How do you grip a patch of β-sheet where greasy side chains lie among charged ones? A binder has to cover leucine and phenylalanine while leaving the neighboring acids and arginines with either a partner or access to water. That is the problem posed by our target, the Co2+/Mg2+ efflux protein ApaG from Flavobacteriales.

Here is the target sequence: MTTALNSGIIISVDSRYEEKFSNPIAKLYLFSYGIRIENKNEGAIQLISRYWKITDSNTHEREVKGEGVIGEKPIIKPGESYTYRSSCDFTTDMGKMSGYYVMKNLESGLNFNVEIPEFSLIVPYKLN

And here is the starting binder, a nanobody: QVQLVESGGGLVQAGGSLRLSCTASGRISSNLIVAWFRQAPGKEREFLATVYARYNATYYMDSVKGRFTISRDKGKNTVYLQMDSLKPEDTAVYYCTAIPVGRGFELYWGQGTQVTVSS

The two are predicted to dock like this:
């Protein structure tokens, strides 16, 4: 017996430095990150909102809260996945992001949080 | 959703100047990167320059550095490309694109504006 309606949700993150859209001389570093959300539950879920904590390597922190992702509130059916890509800017050549999604179980109507694993965003400097 | 409209193209003699505009419609944040590209007939689309609106930071490819200048009008959601000392080789369709940082990474393309530089 478990009361976790456990999230049953797998979150995968990949990040990439976007050199073309960055300006290191002006200390502006752009990264893109791809998110894959896989629903292992028997019922459909809907992504309602996101929360991000964004930490620059100079210890500046900021938060982002918003409805949906990329202007959408996707419904993810059982066994299916949703993928999207977004972006984050930094004033130093590395930082990190962490946070959570608020999801809605469409069978029960209840909201629940799904943690987003912390990930680093690091400019790939040239190798010696 | 952001729609971009380029304007200001036309016919100009070599050595002349044009000012292109890229106007965004709809709601946009100050966290926008705008880039200019061009595509000459039979060639691939060429990256030219960017501005990162939040910090007013600009970058130029060597082929246009010193001749092209990006500027912004914060009140009108408009980015300009001032093109001076134009050459016949600058003949192309000019495009702007934007990245709404934090709200996606898909490139939004405008319709393009034709620039023709005659000798």
């Amino acid at each position: 017996m478990t009361t976790a309606l456990n999230s049953g949700i797998i979150i995968s993150v990949d990040s990439r430095y976007e050199e073309k859209f960055s300006n290191p001389i002006a200390k502006l570093y752009l990264f893109s990150y791809g998110i894959r959300i896989e629903n292992k539950n028997e019922g459909a879920i809907q992504l309602i909102s996101r929360y991000w904590k964004i930490t620059d390597s100079n210890t500046h922190e900021r938060e982002v809260k918003g409805e949906g992702v990329i202007g959408e509130k996707p419904i993810i059916k059982p066994g299916e996945s949703y993928t999207y890509r977004s972006s984050c800017d930094f004033t130093t050549d590395m930082g990190k992001m962490s946070g959570y999604y608020v999801m809605k179980n469409l069978e029960s109507g209840l909201n629940f949080n799904v943690e987003i694993p912390e990930f680093s965003l690091i400019v790939p400097y040239k190798l010696n | 959703q952001v729609q971009l409209v380029e304007s200001g193209g036309g016919l100009v003699q070599a050595g002349g100047s044009l000012r292109l505009s890229c106007t965004a419609s709809g709601r946009i944040s100050s966290n926008l990167i705008v880039a200019w590209f061009r595509q000459a007939p039979g060639k691939e689309r060429e990256f030219l320059a960017t501005v990162y609106a939040r910090y007013n930071a600009t970058y130029y490819m060597d082929s246009v550095k010193g001749r092209f200048t990006i500027s912004r009008d914060k009140g009108k959601n408009t980015v300009y490309l001032q093109m001076d000392s134009l050459k016949p080789e600058d003949t192309a369709v000019y495009y702007c694109t934007a990245i709404p940082v934090g709200r996606g990474f898909e490139l939004y393309w405008g319709q393009g504006t034709q620039v023709t530089v005659s000798s």

Numbering runs sequentially along each chain and follows no antibody scheme. Every structure and outcome you will meet is a computed prediction, untested by experiment.

At the outset, the binder's CDR2 sits over target Leu28 and Asp89. Its CDR3 covers target Phe21 and Leu30 and runs along the strand carrying Ser86 and Ser87. We compare each variant with the current lead, initially this starting design.

We begin in CDR3 with Val101Thr, which is predicted to weaken binding greatly. The valine rests against target Leu30, Cys88 and Asp89; with threonine, no reliable pose emerges. The two are nearly the same shape, so the likely trouble is burying a hydroxyl where a methyl belongs.

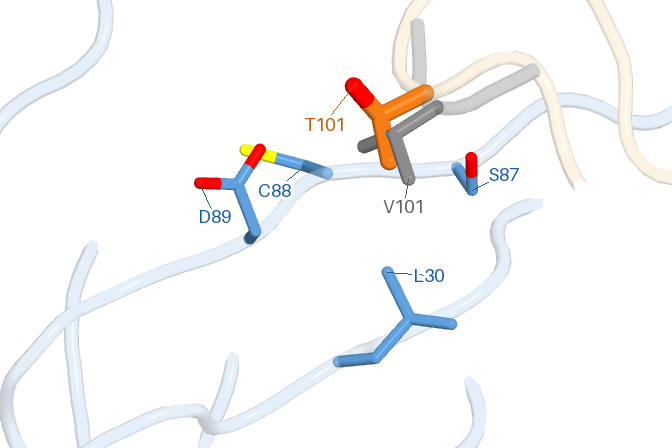
Val101Thr beside target Leu30, Cys88 and Asp89, with the old side chain gray, the new one orange and target residues blue. Throughout, dashed lines are the polar contacts of just the one model drawn; the description keeps to bonds found in a majority of the models.

Arg54His, in CDR2, ranks far worse. Arginine forms a salt bridge with target Asp89, despite lying near the similarly charged Arg62. Histidine, shorter and mostly neutral, probably cannot replace it, and the complex becomes uncertain.

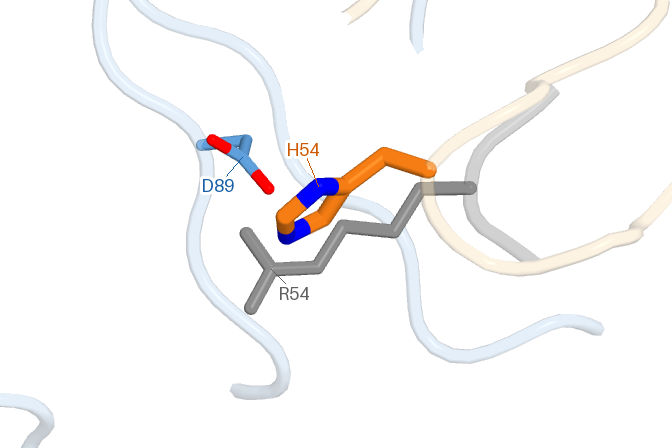
Arg54His with target Asp89.

With Tyr52Trp, also in CDR2, the modelled interface improves greatly. Tyrosine touches target Leu28 and hydrogen-bonds to Asp89. Tryptophan keeps touching both, extends to Phe21, Tyr29 and Leu30, and hydrogen-bonds to the Phe21 backbone, while binder Tyr55 takes over the bond to Asp89. The broader ring seems to cover the hydrophobic patch more fully. This becomes the current lead.

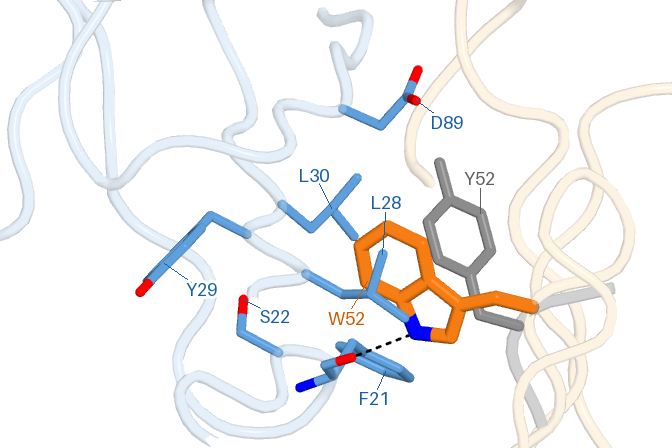
Tyr52Trp among target Phe21, Leu28, Tyr29, Leu30 and Asp89.

Back in CDR3, Pro100Tyr ranks worse. Either residue only grazes target Ser87, and binder Phe105 now loses contact with target Arg85. Perhaps proline helps by shaping the loop.

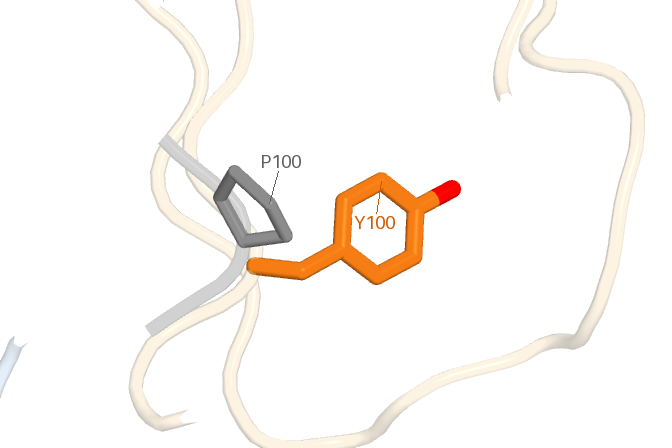
Pro100Tyr, with no target residue near enough to draw.

Val101Tyr is predicted to weaken binding sharply. No convincing pose remains, which suggests that valine's niche by target Leu30 and Cys88 cannot take a large ring.

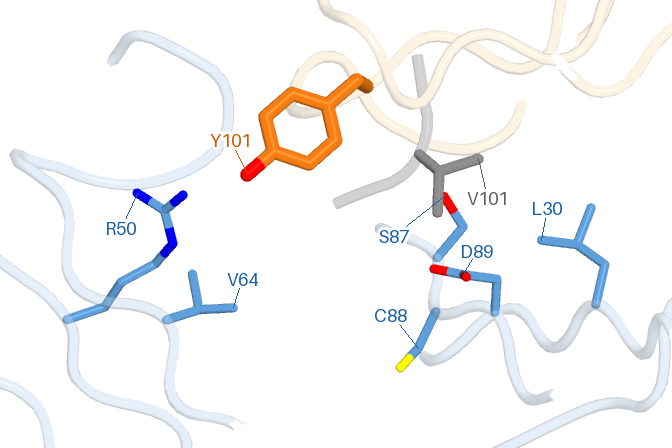
Val101Tyr laid onto the earlier design's pose, near target Leu30, Cys88 and Asp89.

Tyr55Phe, in CDR2, leaves the ranking essentially unchanged. The hydrogen bond to target Asp89 goes, but the ring still lies against Leu28, Asp89 and Thr91 and adds Phe90. The hydroxyl appears dispensable here, though the current lead keeps its tyrosine.

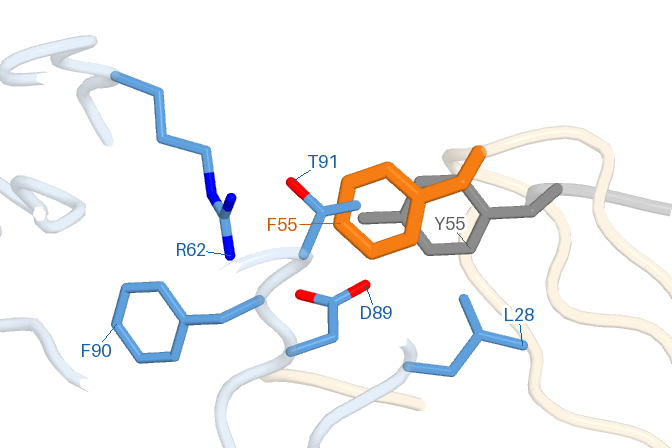
Tyr55Phe among target Leu28, Asp89, Phe90 and Thr91.

With Val101Ile, the modelled interface improves. Isoleucine meets the same target residues as valine, Leu30, Cys88 and Asp89, and may fill the space more snugly. Elsewhere, binder Ile33 and Thr50 reach target Phe21, while Trp52 stops packing against it. Binder Arg54 loses both its salt bridge and its repulsive neighbor, so that bridge is apparently not essential. We carry Ile101 forward.

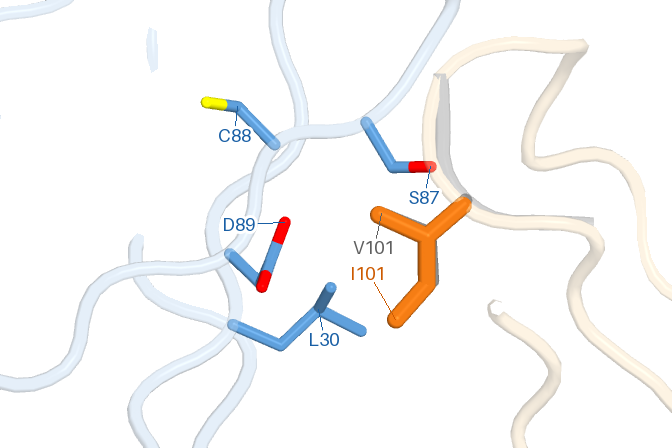
Val101Ile beside target Leu30, Cys88 and Asp89.

Trp52Tyr together with Gly104Asp ranks far worse, and the pose is no longer trustworthy. One substitution gives up tryptophan's broad coverage; the other puts a charge where the CDR3 backbone bonds to target Ser86 and Ser87. Either or both could be responsible.

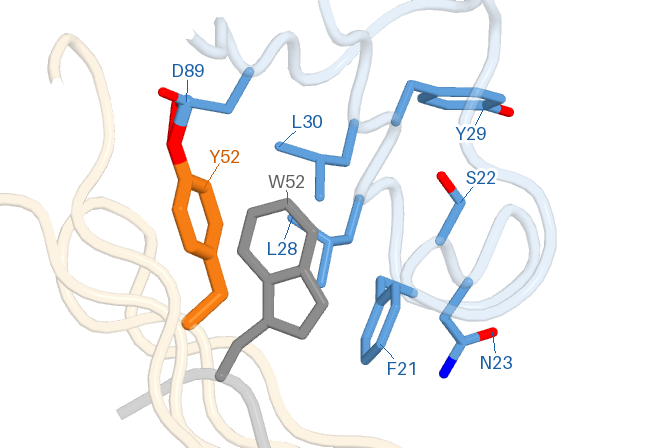
Trp52Tyr near target Phe21, Leu28, Leu30 and Asp89.

Pairing Thr50Val in CDR2 with Ile101Ser makes the modelled interface deteriorate severely. Threonine had touched target Phe21, and isoleucine the Leu30 niche; now the binder cannot be placed with confidence. A polar residue at 101 recalls Val101Thr, but we cannot separate the two substitutions.

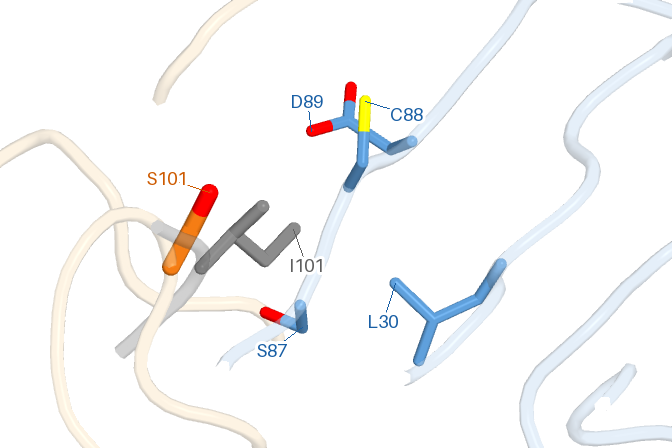
Ile101Ser beside target Leu30, Cys88 and Asp89.

Gly104Glu is predicted to weaken binding. Glutamate reaches target Ile70 but gives up glycine's backbone hydrogen bonds to Ser86 and Ser87. Binder Arg103 picks up a bond to Ser86, while Phe105 leaves target Phe21. A side chain here seems to disturb the loop's fit along the strand.

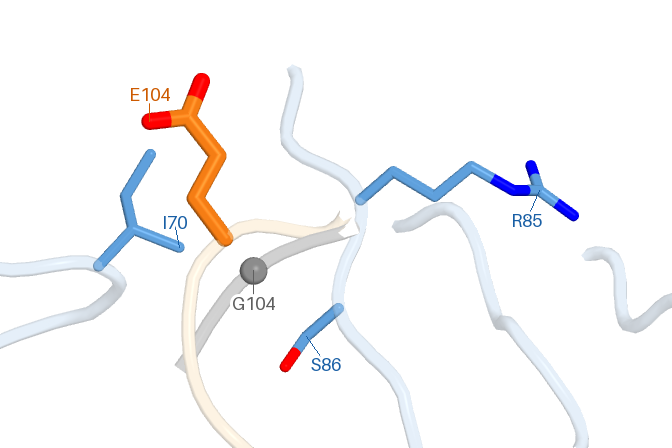
Gly104Glu near target Ile70, Arg85 and Ser86.

Ala35Ile, in CDR1, combined with Ile101Trp ranks far worse. Both enlarge side chains that already touch the target, at Phe21 and around Leu30 respectively, and no dependable pose results. Crowding is plausible at either spot.

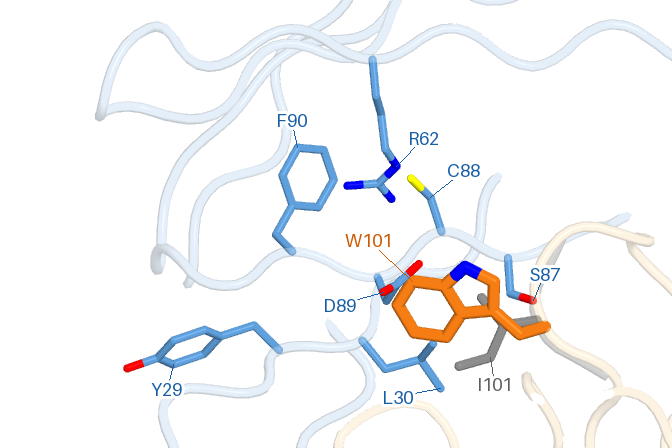
Ile101Trp laid onto the earlier design's pose, near target Leu30, Cys88 and Asp89.

Ile99Leu with Ile101Val, both in CDR3, is predicted to strengthen binding. Leucine keeps the contacts with target Phe21 and Leu30, valine adds Ser87, and binder Arg54 regains its salt bridge, although Ile33 and Ala35 leave target Phe21. This variant becomes the current lead. It differs from the earlier Tyr52Trp lead only at 99, which points to leucine as the useful change, perhaps because its branching suits the patch better.

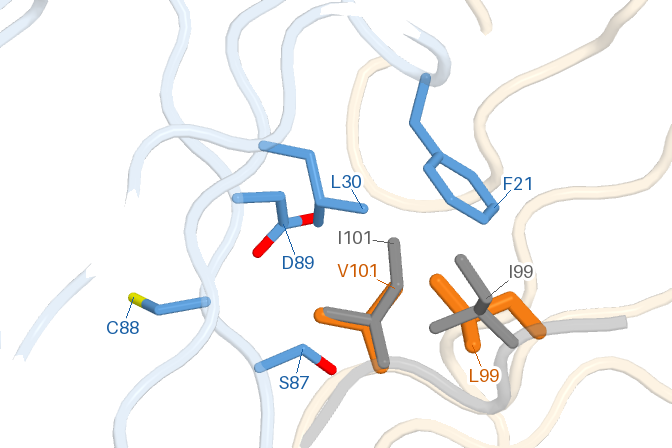
Ile99Leu and Ile101Val against target Phe21, Leu30, Ser87 and Asp89.

With Tyr59Thr, in CDR2, the modelled interface deteriorates. Tyrosine spans target Asn23 and Ala26, whereas threonine reaches only Asn23, and binder Tyr55 loses a hydrogen bond to target Arg62. The ring's reach probably matters at this edge.

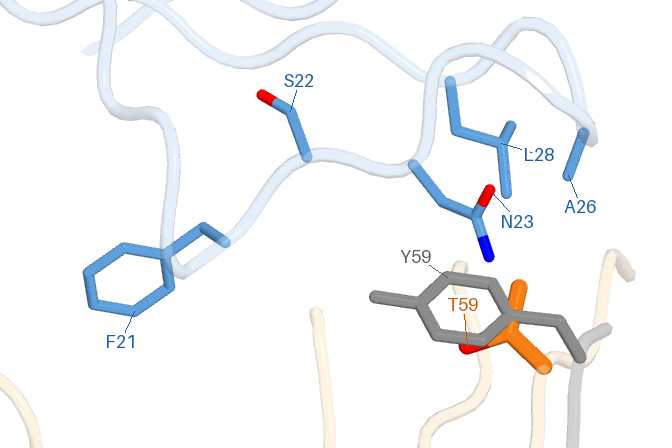
Tyr59Thr near target Asn23 and Ala26.

Gly102Ser plus Gly104Gln ranks worse. Ser102 keeps its backbone pairing with target Ser87 but loses Ser86. Gln104, like glutamate before it, trades its backbone bonds for contact with target Ile70. Binder Arg103 and Phe105 form new backbone bonds, apparently without compensating, and we cannot apportion the loss.

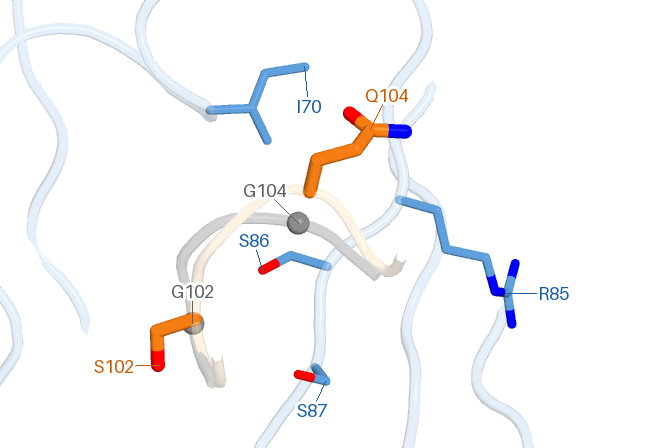
Gly102Ser and Gly104Gln near target Ile70, Ser86 and Ser87.

Phe105Trp, in CDR3, makes little difference to predicted binding. Tryptophan retains phenylalanine's contacts with target Glu18, Phe21, Ser32 and Arg85, adds Leu30 and Ser87, and pairs its backbone with that of Arg85. Meanwhile, binder Gly104 loses its bond to target Ser87. More contact need not mean a better design, and phenylalanine stays.

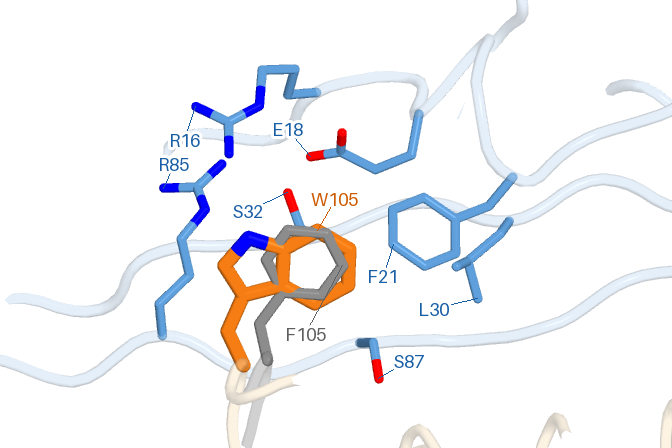
Phe105Trp among target Glu18, Phe21, Leu30, Ser32 and Arg85.

Tyr55Gly ranks far worse. In the current lead, this tyrosine lies on target Asp89, Phe90 and Thr91 and hydrogen-bonds to Arg62 and the Asp89 backbone. Glycine yields no credible pose. Since phenylalanine was tolerated earlier, the missing ring, or the added flexibility, is the likelier cause than the missing hydroxyl.

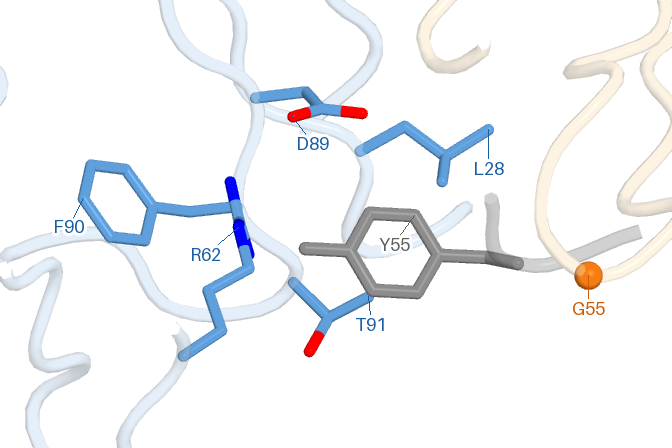
Tyr55Gly laid onto the earlier design's pose, near target Arg62, Asp89, Phe90 and Thr91.

Under Leu99Ile and Arg103Lys, both in CDR3, the modelled interface deteriorates greatly. Isoleucine holds target Phe21 but loses Leu30, and binder Tyr55 loses its hydrogen bonds. Lysine escapes arginine's closeness to the positive target Arg50, yet only brushes Ile70 and Ser86. These contacts do not fully explain so large a drop, or divide it between the substitutions.

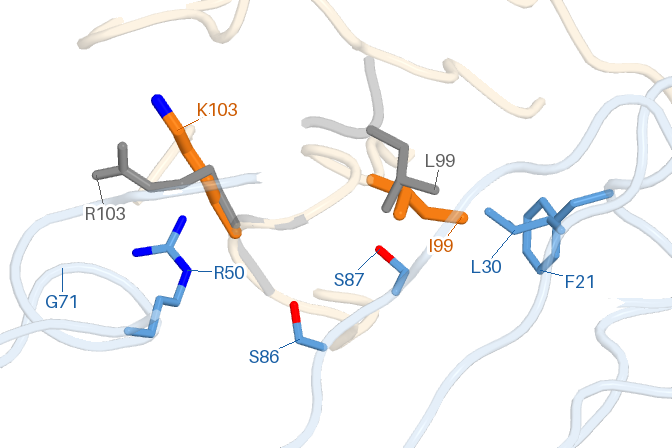
Leu99Ile and Arg103Lys with target Phe21, Leu30, Arg50 and Ser86.

The best design overall is therefore the one carrying Tyr52Trp and Ile99Leu, with valine restored at 101. It ranks far better than the start, and its interface is predicted with confidence.

Here is its sequence: QVQLVESGGGLVQAGGSLRLSCTASGRISSNLIVAWFRQAPGKEREFLATVWARYNATYYMDSVKGRFTISRDKGKNTVYLQMDSLKPEDTAVYYCTALPVGRGFELYWGQGTQVTVSS

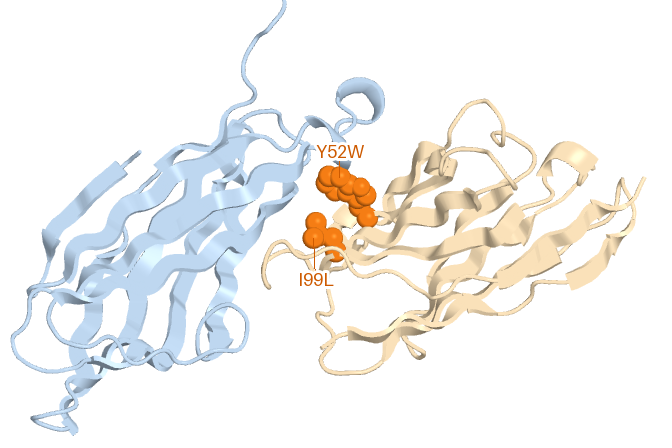
The final complex, with the target pale blue, the binder pale orange and side chains that differ from the start as orange spheres.

So what does this target want? The predictions favor covering its Phe21, Leu28 and Leu30 patch with tryptophan at binder position 52, leucine at 99 and an aromatic ring at 105. Position 101 calls for a compact, branched hydrocarbon, valine or isoleucine. Around target Asp89, they favor arginine at binder position 54 and a ring at 55, with or without its hydroxyl, while tyrosine at 59 covers the edge by target Ala26. Along target Ser86 and Ser87, the preferred CDR3 keeps Pro100 and the glycines at 102 and 104, whose backbones supply the hydrogen bonds. On this computed evidence, avoid polar or aromatic residues at 101, side chains at 104, histidine at 54, and trimming away the rings at 55 and 59.